# Nanobody replacements against a mycothiol-dependent enzyme

A phenylalanine on a surface loop is the landmark of this binding site, with charged side chains close by. The target is an Actinomycetota protein, a mycothiol-dependent enzyme of the maleylpyruvate isomerase family.

Target sequence: MQCTMIVPVGQTGQMDHTTRLDRARQDGERIITLCTANMEAPVPSCPDWDGAGLLSHLTRVWHMLAIIVEERREGFPGRDDFPPRPAEGEEAAGAQTALARVIAAMAAVEPGTAMWSWGTTQSIDYFHRRLHLENLVHRVDAEQMAGISSEIDTDEAADAVAERFEEFVHARPERPSGSFHIHRTDGDGEWTAKVEGDRIVIAEEHAKGDAAAKGTGPELMLAMWGRAPIDSLQVFGEASLVEEWFALCR

Starting nanobody: EVQLVESGGGLVQPGGSLRLSCAASGFNFNYFVLSWVRQAPGKGLEWVATILNGGGSTDYVDSVKGRFTISRDNAKKSLYLQMNSLRAEDTAVYYCAATLMSEYFYPNPRIYRGQGTLVTVSS

At the start, the binder's CDR2 and CDR3 loops meet at that phenylalanine, target Phe76, while CDR1 and CDR3 also touch the target stretch from Phe168 to Glu174. All structures and effects here come from a predictive model, and binding has not been measured.

1. What happens with Leu100Trp + Pro107Met, both in CDR3? The pair is predicted to weaken binding and is dropped. Binder Trp100 adds target Phe168 to the leucine's contacts, and Met107 trades target Asp48 for His57 while staying on Trp49. However, binder Tyr106 loses target His57 and Glu134, and binder Asn108 loses its hydrogen bond to target Asp48. Removing a rigid proline may unsettle the loop, though either replacement could be responsible.

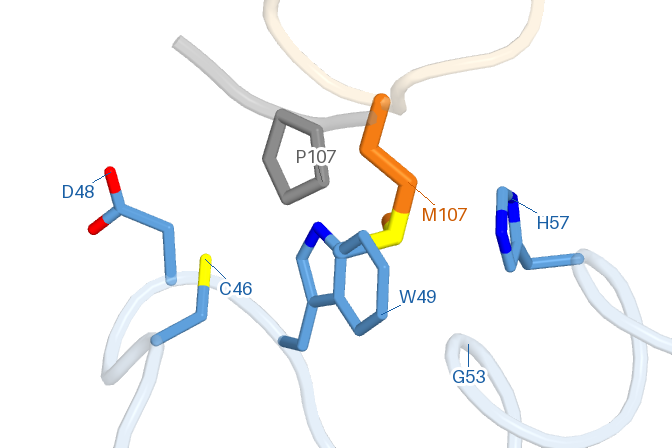
Pro107Met near target Asp48, Trp49 and His57, with the old side chain gray, the new one orange and target residues blue. Each close-up shows one of several predicted models, with close polar atoms joined by dashes; the text goes by what most predictions agree on, which may be fewer bonds.

2. How does Asp59Gly in CDR2 fare? The modelled interaction gets weaker, so the starting design stays. The aspartate forms a salt bridge with target Arg79, whereas glycine has no lasting contact. Losing that charge pair probably costs more than binder Tyr31 gains by reaching target Trp118.

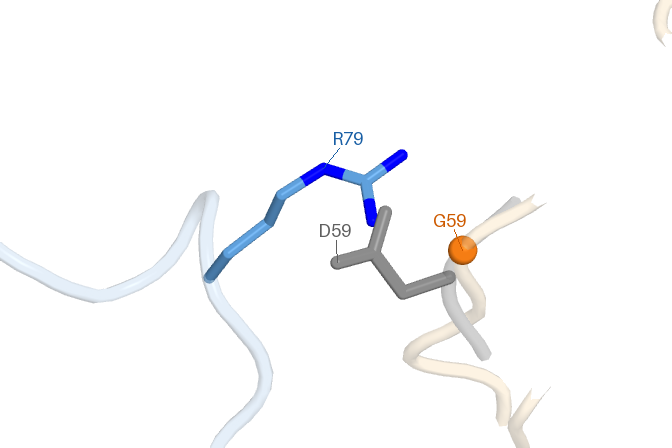
Asp59Gly beside target Arg79.

3. What follows from Leu52Ser + Tyr106Arg, in CDR2 and CDR3? This is a better predicted binder, and both replacements carry forward. Ser52 only grazes target Phe76, where leucine rested, but binder Val33 now meets that ring, binder Trp47 lies against target Arg79, and binder Asp59 hydrogen bonds to the Arg79 backbone. The smaller residue may let the surfaces settle closer. Arg106 gives up target His57 and Glu134 to rest on target Arg250 and bond to its backbone, despite the positive Arg164 nearby. This round cannot divide the credit.

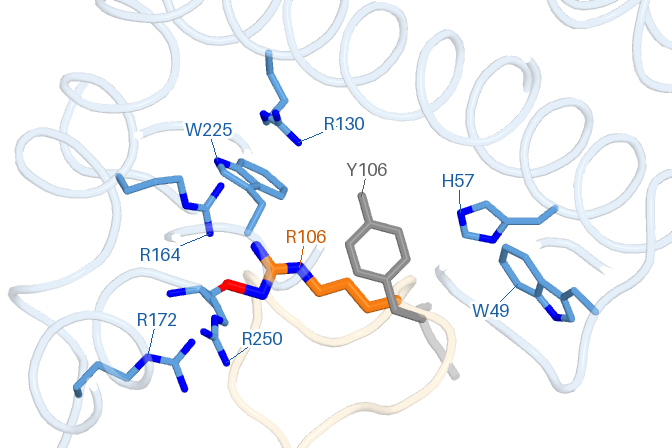
Tyr106Arg among target residues including His57, Arg164 and Arg250.

4. What do Ser57Trp + Arg106Trp, in CDR2 and CDR3, do? They are expected to reduce affinity, and neither is kept. Trp57 retains the serine's hydrogen bond to the target Phe76 backbone, adds one to Pro77 and covers Phe76 through Gly78. Trp106 touches target Arg250 without bonding to it. Meanwhile, binder Asp62 and Lys65 lose their salt bridges to target Arg79 and Asp80, which suggests that added bulk displaces useful polar contacts.

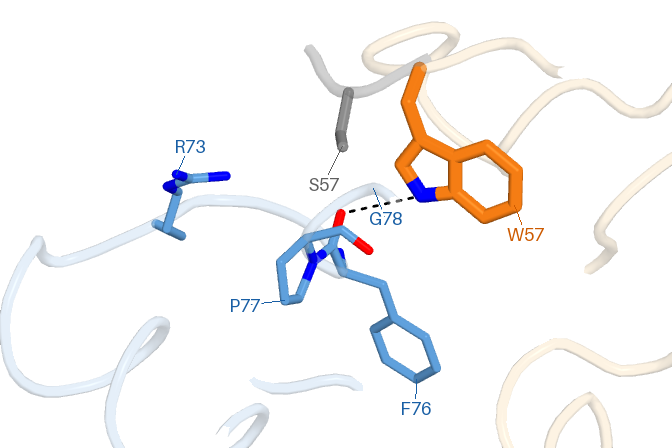
Ser57Trp with target Arg73, Phe76, Pro77 and Gly78.

5. Does Ser102Val in CDR3 change the prediction? The predicted effect is negative, and serine stays. Valine keeps the contact with target Phe168 and adds Trp118, but binder Asp59 and Arg106 no longer rest against target Arg79 and Arg250, respectively. A hydrophobic group looks suited to these aromatic neighbours, yet its branched shape may shift the fit elsewhere.

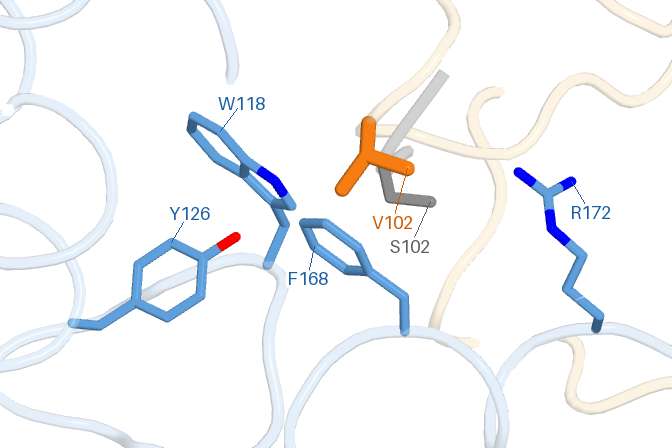
Ser102Val amid target Trp118, Tyr126, Phe168 and Arg172.

6. What is the effect of Asn53Gly in CDR2? It is predicted to strengthen binding and joins the best design so far. Both residues only brush target Glu74 and Trp116, and glycine also skims Gly75. The clearer change is next door, where binder Ser52 gains a hydrogen bond to the target Phe76 backbone. Glycine's flexibility plausibly lets the loop line up that bond.

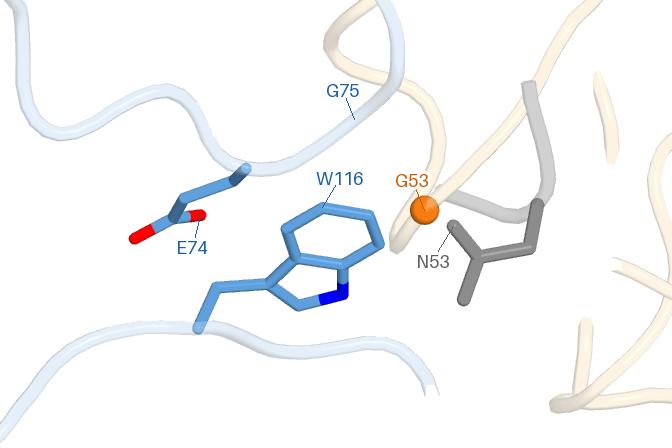
Asn53Gly near target Glu74, Gly75 and Trp116.

7. How does Arg106Trp in CDR3 fare by itself? It makes a poorer predicted binder, so arginine remains. Tryptophan lies against target Arg250 but gives up the hydrogen bond to its backbone. That bond seems to be worth more than relief from the like charges of target Arg164 and Arg172.

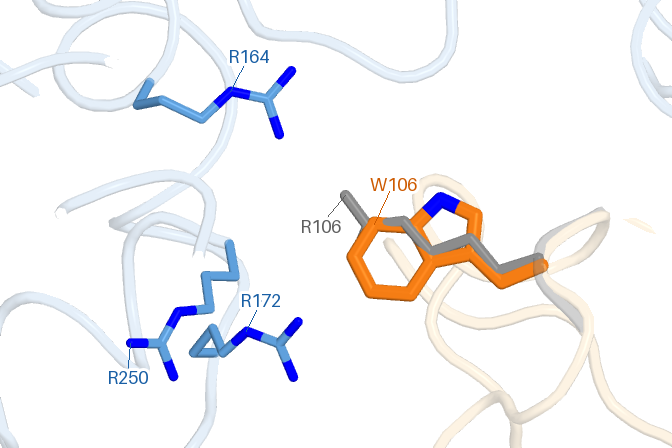
Arg106Trp with target Arg164, Arg172 and Arg250.

8. What comes of Ser102Pro + Arg106Thr, both in CDR3? The modelled interaction gets much weaker, and the pair is discarded. Pro102 meets target Phe76 instead of Phe168, while Thr106 loses the bond to target Arg250 and only skims His57. Binder Ser52 also loses its hydrogen bond to target Phe76, and binder Tyr104 leaves that residue. Proline may distort the loop and threonine may be too short, but their effects cannot be separated.

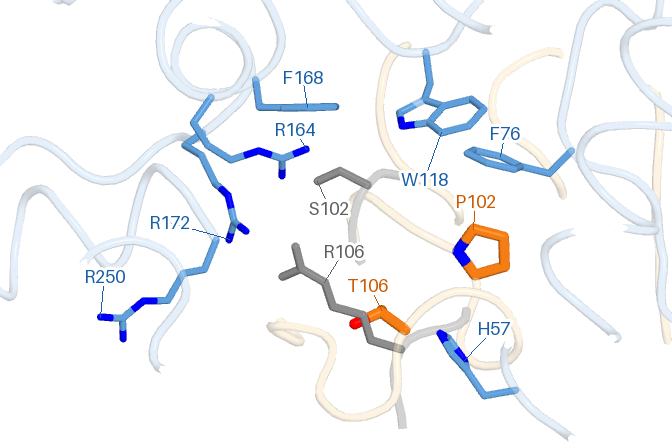
Ser102Pro + Arg106Thr among target residues including His57, Phe76, Phe168 and Arg250.

9. What does Asp59Ser in CDR2 bring? It is expected to reduce affinity greatly and is not kept. By this round the aspartate touches target Gly78 and holds Arg79 through both a salt bridge and a hydrogen bond to its backbone. Serine keeps none of this, and the links from binder Trp47 to target Arg79 and from binder Ser52 to target Phe76 also go. Together with the glycine result, this points to the carboxylate as an anchor.

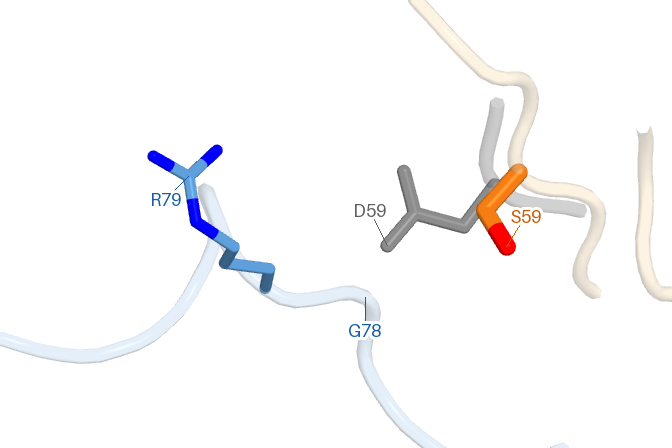
Asp59Ser beside target Gly78 and Arg79.

10. How does the design respond to Ser52Glu in CDR2? The predicted effect is negative, so serine is retained. Glutamate leans on target Gly75 and Phe76 but lacks the serine's hydrogen bond to the Phe76 backbone, and binder Ser57 comes off target Gly75. A long, charged side chain probably fits this close approach less well than a small hydroxyl.

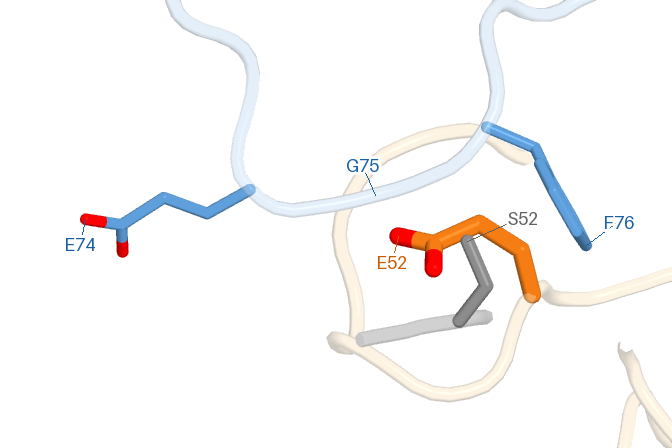
Ser52Glu with target Glu74, Gly75 and Phe76.

11. What about Gly26Met in CDR1? The replacement is predicted to weaken binding and is set aside. Like glycine, methionine hardly reaches target Pro173. Binder Phe27, Asn28 and Phe32 gain contacts with target Arg175, Ala171 and Pro173, respectively, while binder Ser52 loses its bond to target Phe76. That loss may outweigh the gains, though the contacts offer no firm explanation.

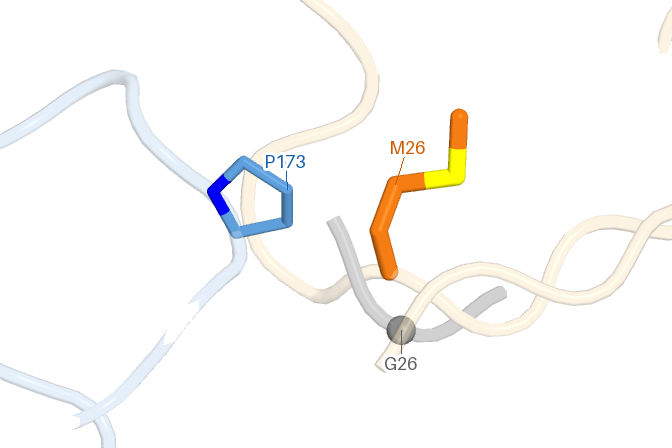
Gly26Met near target Pro173.

12. What results from Ser57Arg + Arg110Trp, in CDR2 and CDR3? This is a far poorer predicted binder, and neither replacement survives. Beforehand, Ser57 touches target Gly75 and bonds to the Phe76 backbone, while binder Arg110 forms a salt bridge with target Glu174. Afterwards the nanobody cannot be placed reliably, so there are no trustworthy new contacts to explain the result.

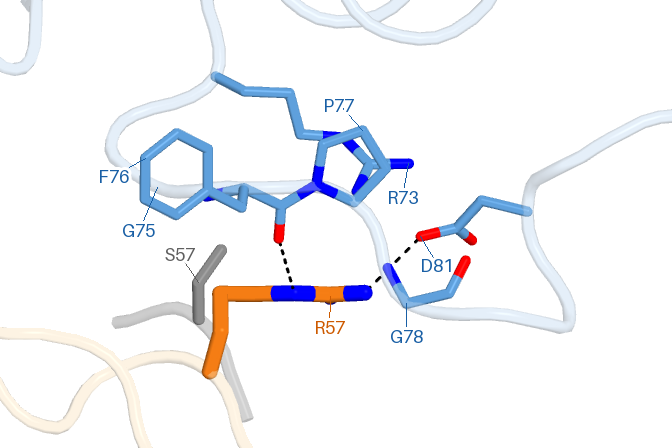
Ser57Arg with target residues including Gly75, Phe76 and Asp81.

13. Where does Gly55Arg in CDR2 lead? It is expected to enhance affinity and is carried forward. Glycine has no stable contact, whereas Arg55 hydrogen bonds to the backbone of target Glu71 and Arg72, lies along Glu74 and bonds to it through its own main chain. Binder Gly56 gains a bond to target Arg73, and binder Ser52 and Phe32 settle on target Phe76 and Pro173, although binder Ser57 loses its bond to Phe76. Arginine's reach and hydrogen bond donors appear to suit this loop's exposed carbonyls.

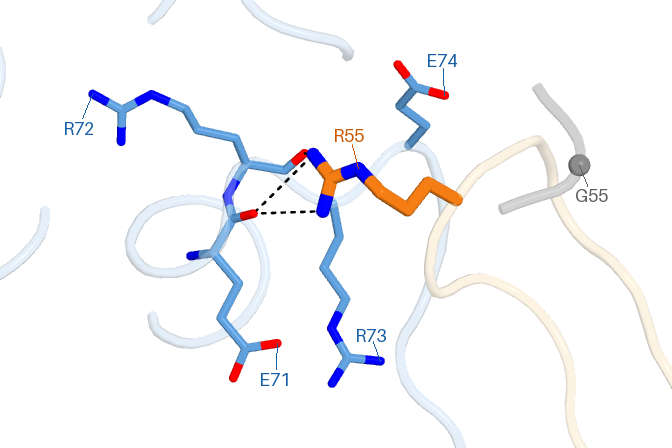
Gly55Arg beside target Glu71, Arg72, Arg73 and Glu74, with the old binder laid onto the new pose.

14. What does Asn28Ile in CDR1 do? Predicted binding is about the same, and the best design so far keeps asparagine. Either side chain makes only glancing contact with target His170 and Ala171, which probably explains why exchanging polar for hydrophobic matters little.

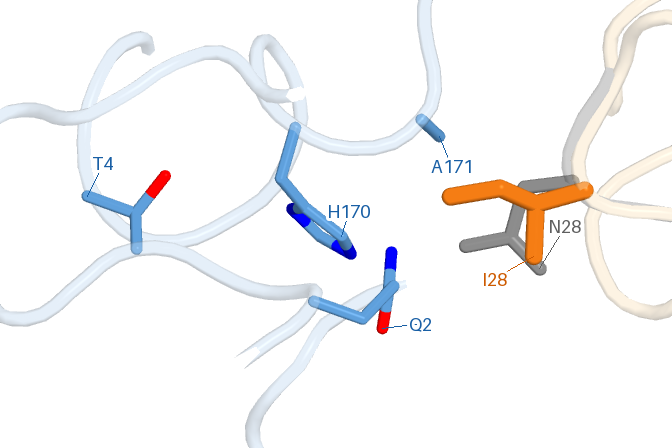
Asn28Ile near target Gln2, Thr4, His170 and Ala171.

15. How does Arg110Lys in CDR3 turn out? The modelled interaction is essentially unchanged, and arginine stays. Lysine preserves the positive charge but loses the salt bridge to target Glu174 and finds no regular partner. That particular bridge therefore seems to contribute little.

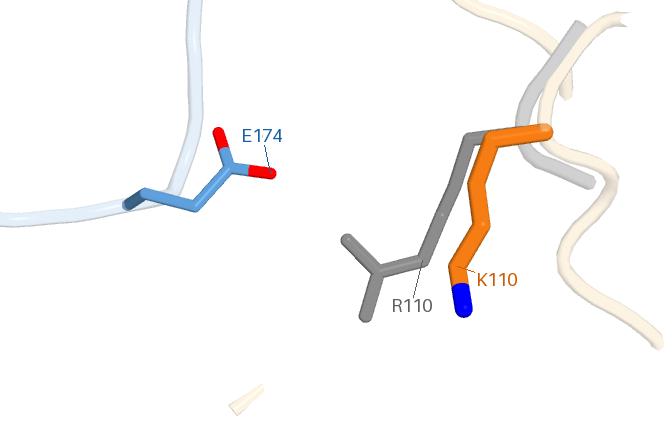
Arg110Lys beside target Glu174.

The best design overall carries Leu52Ser + Asn53Gly + Gly55Arg + Tyr106Arg. It is a far better predicted binder than the starting nanobody, and its interface is modelled with confidence.

Final nanobody: EVQLVESGGGLVQPGGSLRLSCAASGFNFNYFVLSWVRQAPGKGLEWVATISGGRGSTDYVDSVKGRFTISRDNAKKSLYLQMNSLRAEDTAVYYCAATLMSEYFRPNPRIYRGQGTLVTVSS

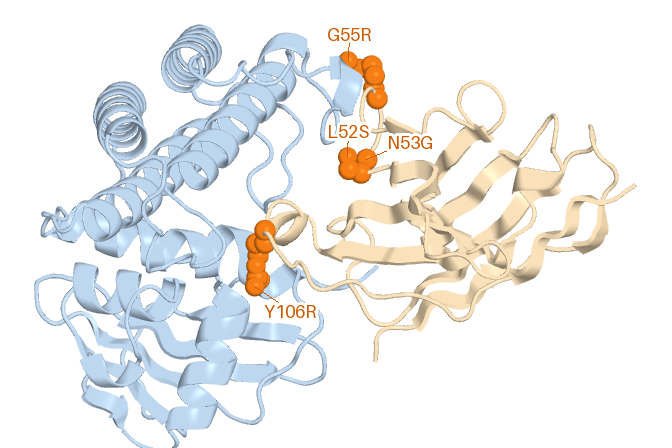
The final complex, with the target pale blue, the binder pale orange and side chains that differ from the start as orange spheres.

The predictions favor a binder whose CDR2 closely follows the target loop from Arg72 to Gly78 and hydrogen bonds to its backbone. That means a small hydroxyl at binder position 52, flexible glycine at 53 and a long donor such as arginine at 55, with aspartate at 59 to pair with target Arg79. In CDR3 they favor serine at 102 against target Phe168, and arginine over tryptophan at 106. Binder Val33, Met101, Tyr104 and Phe105 surround target Phe76 with hydrophobic surface, although no round tests them. Binder positions 28 and 110 tolerate isoleucine and lysine, respectively.

The predictions argue against removing the acid at binder position 59, or placing glutamate at 52, valine at 102 or methionine at 26. Bulky residues at 57, 100 or 110, proline at 102, threonine at 106 and methionine at 107 also warrant caution, though each appears only in a pair. On this target, extra packing tends to give a poorer predicted binder when it costs the polar contacts around Phe76 and Arg79 without supplying comparable ones.